# Tuning a minibinder against translation initiation factor IF-3

The target was translation initiation factor IF-3 from a Legionellales bacterium: MSDKRKNRTNEQINVPFVKFINEKNELLSDKYPTKKALEYCKNIKLDLVELVPNDTPPVCKALDFGKYRFQSAKKKQISKKQHLKEIKLRPGIGDEDYRVKLKKVIAFLEAGHKVKISLRFRGREVMHADLGLQIVEKIILDAQDISSVEKKPTKEGKQVLAILAPK

The starting design was a 68-residue minibinder: EGFYVEGPKGNFLYLAPDPFDPNYYTLHILEKRRLDIYRAPKGDKELMRLVRMIARRFAKYRKRYELQ

At the starting site, binder residues Y4, F12 and Y14 gathered around target V52, while binder R33 and L35 paired backbones with target L27 and N25. Binder F20, Y38, R39 and L47 met the target stretch from Y68 to I78. All structures and binding outcomes here were computed, not measured.

## Trial 1: F12E/R39V

With F12E/R39V, predicted affinity fell sharply, and the binder could not be placed reliably. F12 had covered target K19, V52 and V59, and R39 had hydrogen-bonded to the backbone of target S72. Pressing a charge against valines was plausibly costly, though either swap could have contributed.

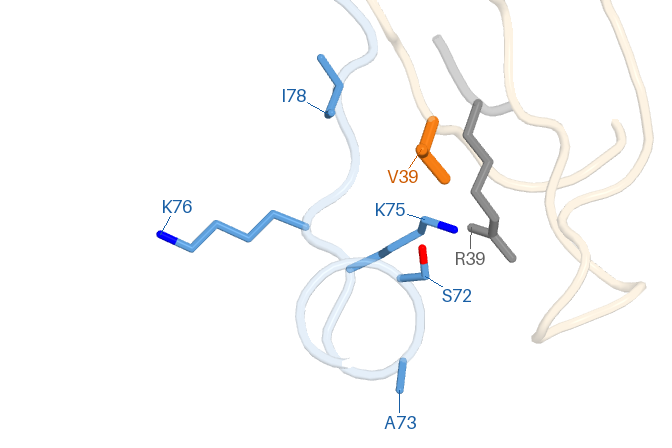
R39V near target S72, A73 and K75, with the old side chain gray, the new one orange and target residues blue. Dashes in these pictures mark polar contacts in a single prediction; the text follows the consensus of the predictions, so the two can differ.

## Trial 2: H28I

H28I raised predicted affinity and was carried forward. On the binder's third strand, histidine had rested against target L51; isoleucine reached both L51 and V52. A branched hydrocarbon probably suited this greasy patch better than a polar ring. Binder Y4 and Y14 also gained hydrogen bonds to target D55 and N54, respectively.

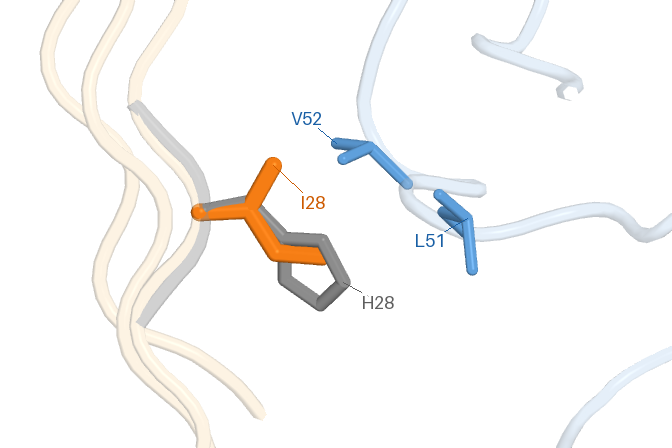
H28I beside target L51 and V52, with the old binder laid onto the new pose.

## Trial 3: R33E/I37V

The predicted effect of R33E/I37V was strongly negative, leaving no dependable pose. Loop residue R33 had lain against target L27 and hydrogen-bonded to the backbones of target L27 and L28, while I37 had touched target Y68. Glutamate cannot donate arginine's side-chain hydrogen bonds, which may explain part of the drop.

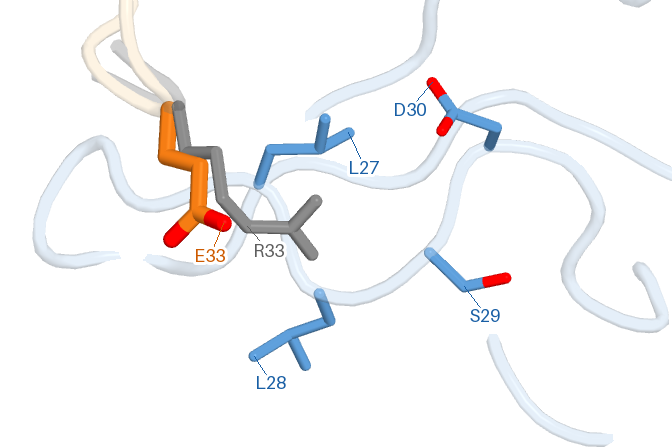
R33E overlaid on the earlier pose, near target L27, L28, S29 and D30.

## Trial 4: L30D/L35V

Predicted affinity fell with L30D/L35V. L30 had nestled against target L27, which aspartate only grazed. V35 kept the backbone pairing with target N25 and added contact with target L27, but the binder shifted and its Y4 left target V52. Losing hydrophobic cover at position 30 was one possible cause.

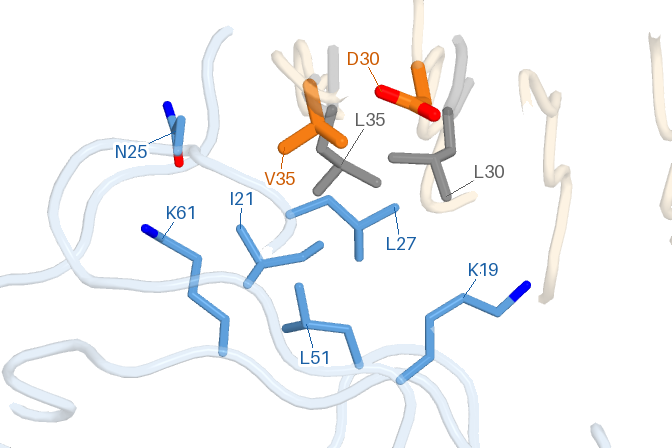
L30D and L35V among target I21, N25 and L27.

## Trial 5: I37W/E46M

I37W/E46M lowered predicted affinity steeply. Tryptophan extended beyond isoleucine's partner, target Y68, to target L51, K61 and L63, while helix position 46 stayed peripheral. However, binder R39 lost its hydrogen bonds to the backbones of target Y68 and Q71. The bulky ring may have gained its contacts at a neighbor's expense.

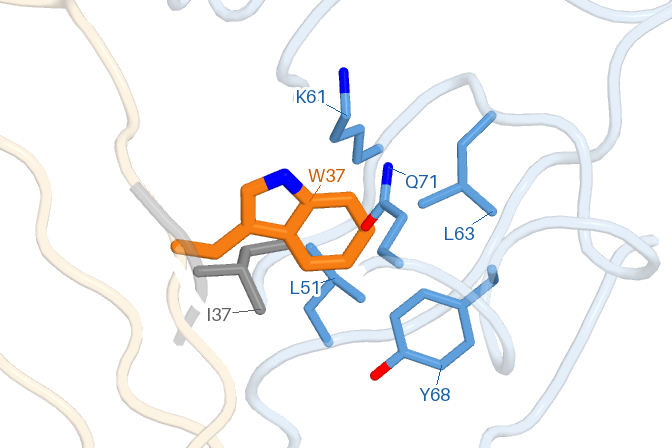
I37W among target L51, K61, L63 and Y68.

## Trial 6: G2P/L13I/R39L/L47I

Predicted affinity rose with G2P/L13I/R39L/L47I, and all four swaps were kept. On the fourth strand, L39 traded arginine's contacts for packing against target S72 and K75 and a backbone pairing with target K76. I47 picked up target I78, whereas P2 and I13 made no lasting contact. Removing a positive charge beside these lysines may have helped, but no swap was tested alone.

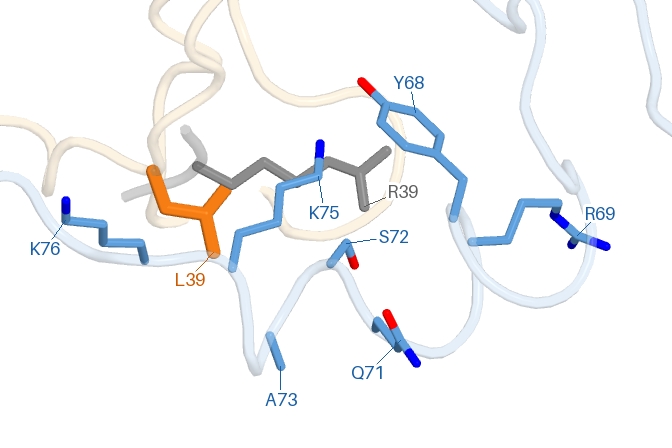
R39L alongside target Y68, S72, K75 and K76.

## Trial 7: D18N

D18N had a negative predicted effect. This loop aspartate had formed a salt bridge with target K75, while asparagine found no steady partner. Because the two side chains are similar in size, the missing charge was the likely reason.

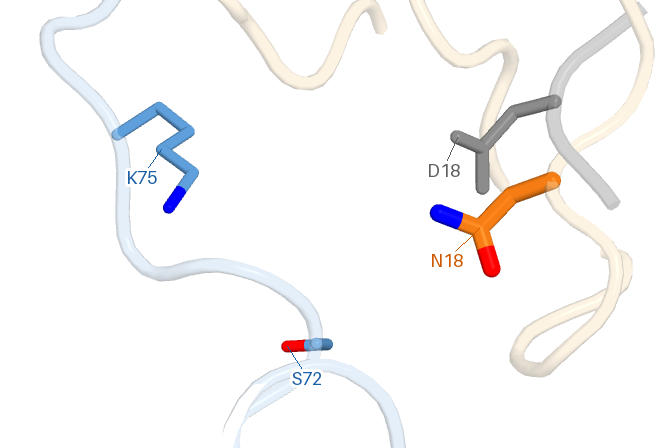
D18N near target S72 and K75.

## Trial 8: L27P/L30I/I37N/I47K

L27P/L30I/I37N/I47K sent predicted affinity far down, and no trustworthy pose emerged. Binder L30, I37 and I47 had leaned on target L27, K75 and I78, respectively. Proline could have disrupted the third strand, and polar replacements at 37 and 47 could have spoiled packing; these effects could not be separated.

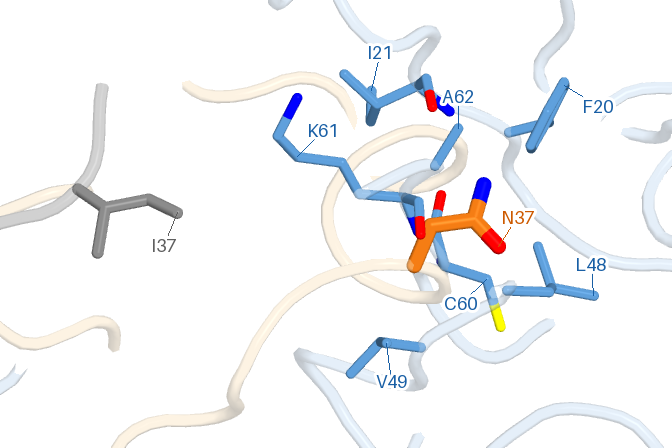
I37N overlaid on the earlier pose, with target I21, V49 and K61.

## Trial 9: K32N/A59E

The predicted effect of K32N/A59E was positive, making this the best design so far. Neither loop position 32 nor helix position 59 contacted the target steadily, before or after. Elsewhere, binder Y38 gained a hydrogen bond to target Q82, while binder I47 loosened from target I78. The contacts did not clearly explain the gain.

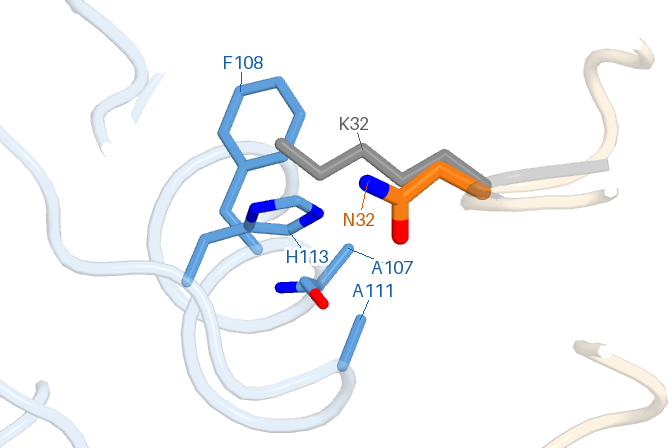
K32N with target F108, A111 and H113, the old binder laid onto the new pose.

## Trial 10: I28H

The reversal I28H cut predicted affinity sharply. Histidine still met target L51, but binder F20, I37 and Y38 lost contact with target F65, Y68 and Q77, respectively. Together with trial 2, this suggested that a nonpolar residue here helped seat the wider interface.

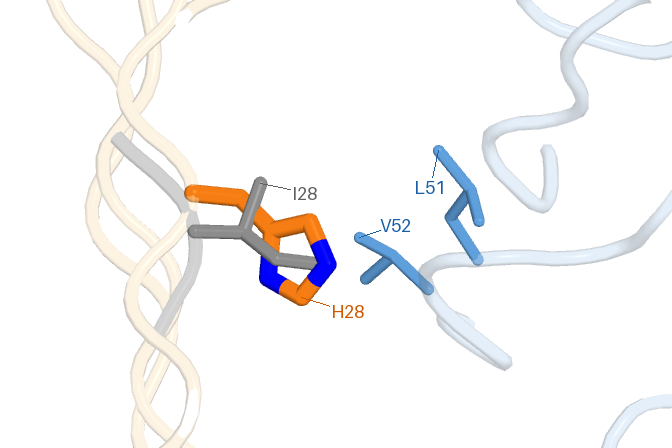
I28H beside target L51 and V52.

## Trial 11: I37R/Y61F

After I37R/Y61F, predicted affinity fell steeply and the binder moved. R37 retained target Y68 but lost isoleucine's packing on target K74 and backbone pairing with target K75. On the helix, F61 gave up tyrosine's contacts with target G112 and P166. Repulsion between arginine and the lysines was one plausible contributor.

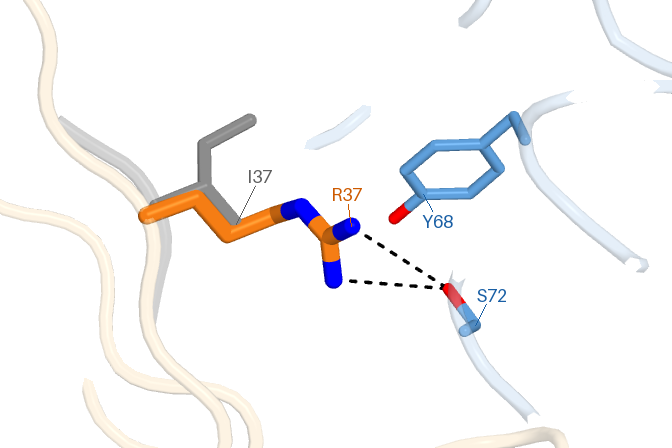
I37R near target Y68 and S72, with the old binder laid onto the new pose.

## Trial 12: Y14V/P19W

Y14V/P19W had a strongly negative predicted effect. V14 still touched target V52, and W19 exchanged proline's contact with target K6 for target R5, R8, E50 and P53. As the pose shifted, binder G10 and F12 both lost target K19. The new loop contacts apparently did not make up for disturbing the established ones.

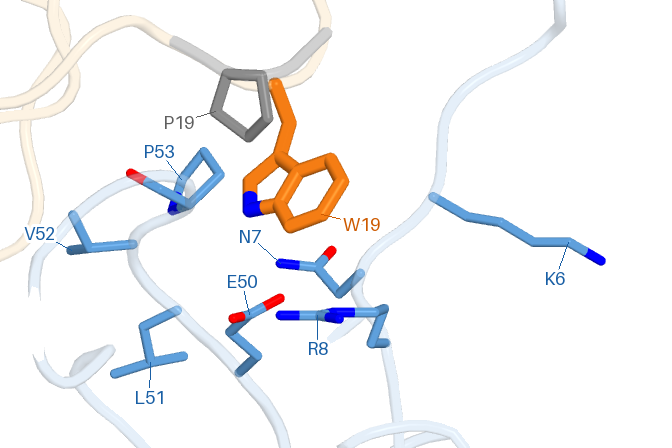
P19W among target K6, R8, E50 and P53, with the old binder laid onto the new pose.

## Trial 13: I28T/L39R/I47L/R57E

Predicted affinity dropped heavily with I28T/L39R/I47L/R57E. In an altered pose, T28 lost target L51, and R39 only skimmed the region where leucine had held target Q71 and K74. Position 47 stayed marginal. E57 left target A111 and G112 for a salt bridge with target K85, seemingly too little to offset the lost packing.

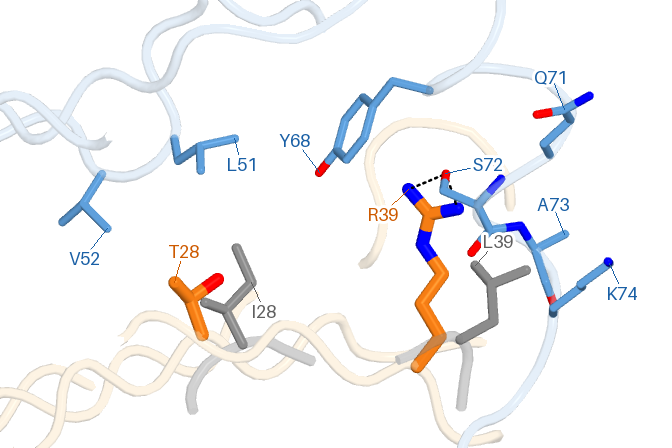
L39R and I28T with target L51, V52, Q71 and K74.

## Trial 14: F12W

F12W reduced predicted affinity. Tryptophan preserved the second strand's contacts with target V52 and V59 but lost target K19, whose hydrogen bond to the backbone of binder G10 also disappeared. The larger ring probably fitted this spot less well than phenylalanine.

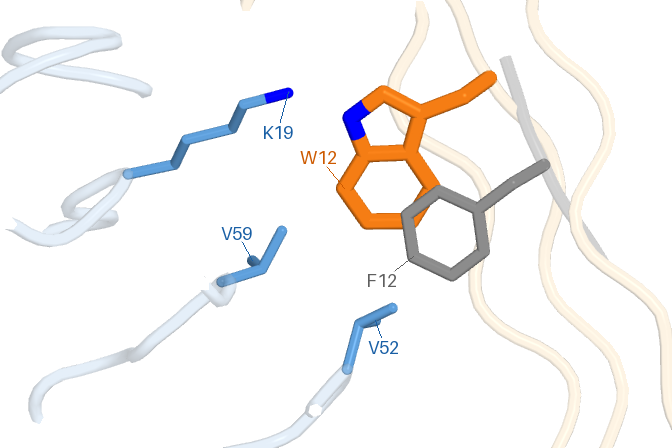
F12W beside target K19, V52 and V59.

## Trial 15: E31R/M53R

E31R/M53R left predicted affinity about level and was not kept. Position 31 remained at the fringe. The pose shifted, and helix position 53 exchanged target H83 for packing on target P166 and a hydrogen bond to the backbone of target K167. Gains and losses may have balanced.

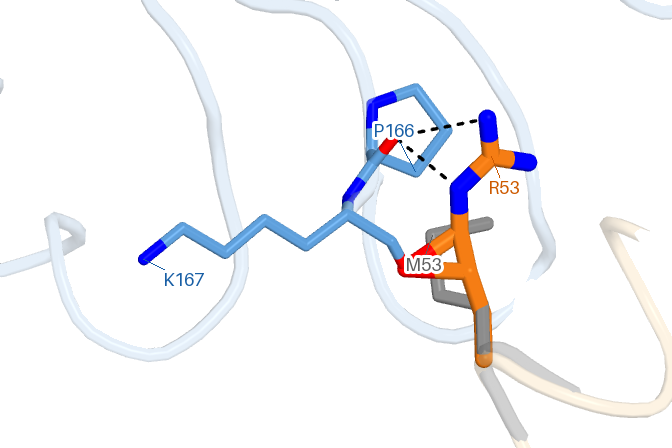
M53R near target P166 and K167, with the old binder laid onto the new pose.

## Trial 16: L35P

With L35P, predicted affinity plunged and the binder's placement became uncertain. Leucine had rested on target I21 and N25 and paired backbones with the latter. Proline lacks a backbone NH and fits strands poorly, so it probably broke that pairing.

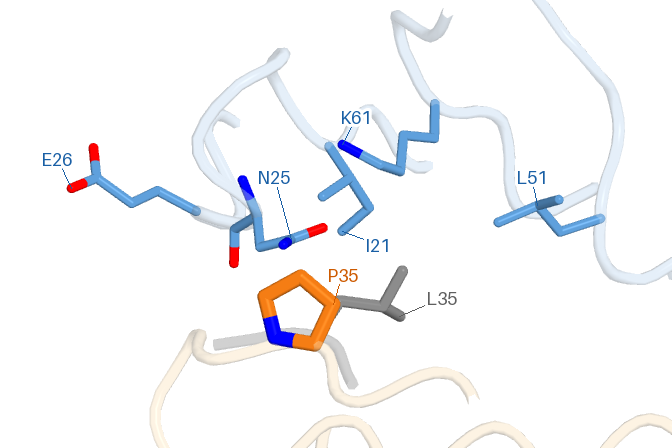
L35P overlaid on the earlier pose, near target I21, N25 and E26.

## Trial 17: R34K

The predicted effect of R34K was roughly neutral, so the best design so far stood. Both side chains merely brushed target N25, and a charge-preserving swap at such a light contact apparently mattered little.

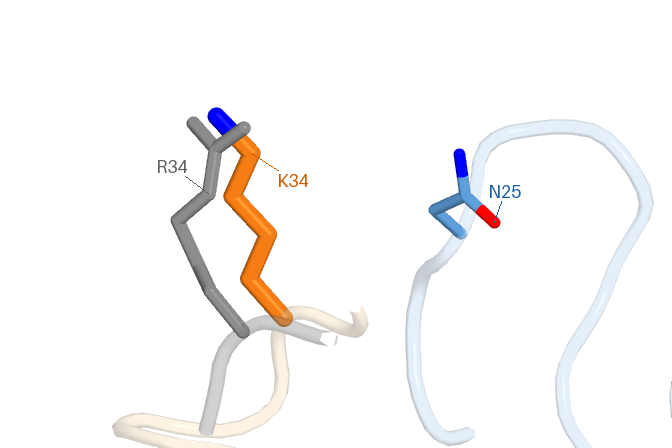
R34K beside target N25.

## Trial 18: R57K

Predicted affinity held about steady with R57K, which was not adopted. Arginine had hydrogen-bonded to the backbone of target A111 and lain against target G112, whereas lysine scarcely reached either. Those particular contacts therefore seemed dispensable.

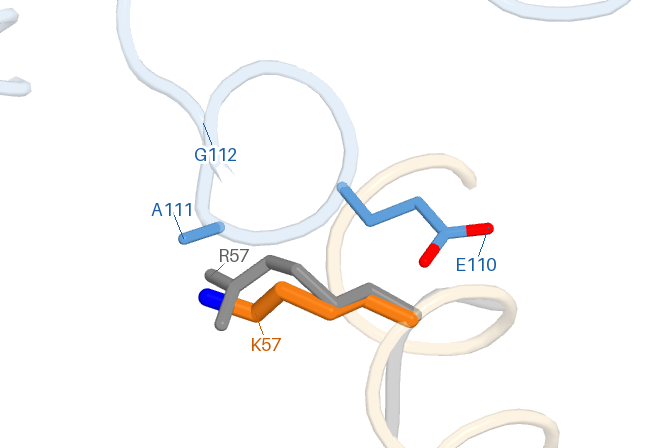
R57K near target E110, A111 and G112, with the old binder laid onto the new pose.

## Trial 19: R57L

R57L lowered predicted affinity. Leucine made only glancing contact with target G112 and P166, and binder I37 lost target Y68. Since lysine had been tolerated, this helix position seemed to prefer a long, positively charged side chain.

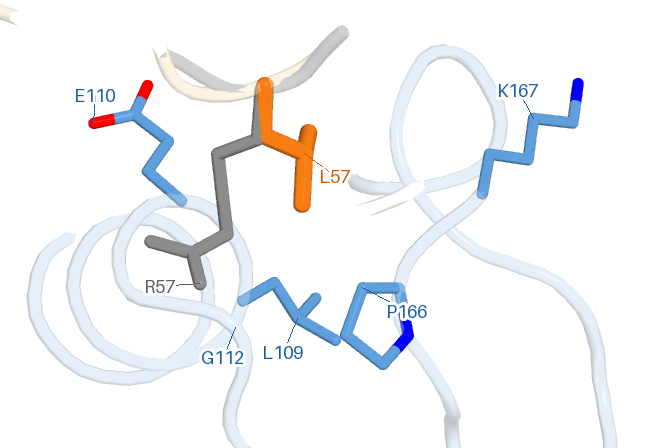
R57L near target E110, G112 and P166, with the old binder laid onto the new pose.

## The final design and what the target wants

The best design overall came from trial 9 and carried G2P/L13I/H28I/K32N/R39L/L47I/A59E. Its predicted affinity was far above the starting design's, and its interface was modelled with confidence.

Final sequence: EPFYVEGPKGNFIYLAPDPFDPNYYTLIILENRRLDIYLAPKGDKEIMRLVRMIARRFEKYRKRYELQ

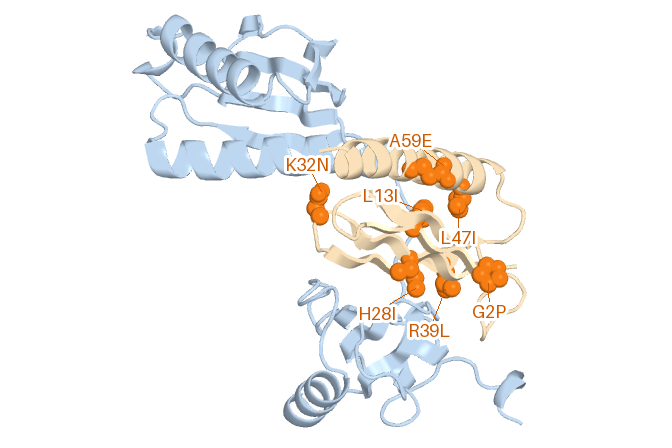
The final complex, with the target pale blue, the binder pale orange and side chains changed from the start as orange spheres.

The predictions favored well-fitted nonpolar cover for target L51, V52 and V59, with phenylalanine at binder position 12 and isoleucine at 28, the only swap shown to help by itself. They also favored keeping binder R33 and L35 paired with the backbone of target L27 and N25, with binder L30 alongside.

Along the target's lysine-rich loop, the preferred design placed aliphatic I37 and L39 against the chain and acidic D18 and D36 opposite target K74 and K75. On the binder's helix, arginine or lysine suited position 57, and Y61 lay against target G112 and P166.

The predictions disfavored proline in the contacting strands, removing the charge at 18, and histidine at 28. Charged or polar replacements at 12, 30 and 37, and tryptophan at 19 or 37, also looked risky, although those appeared only alongside other swaps.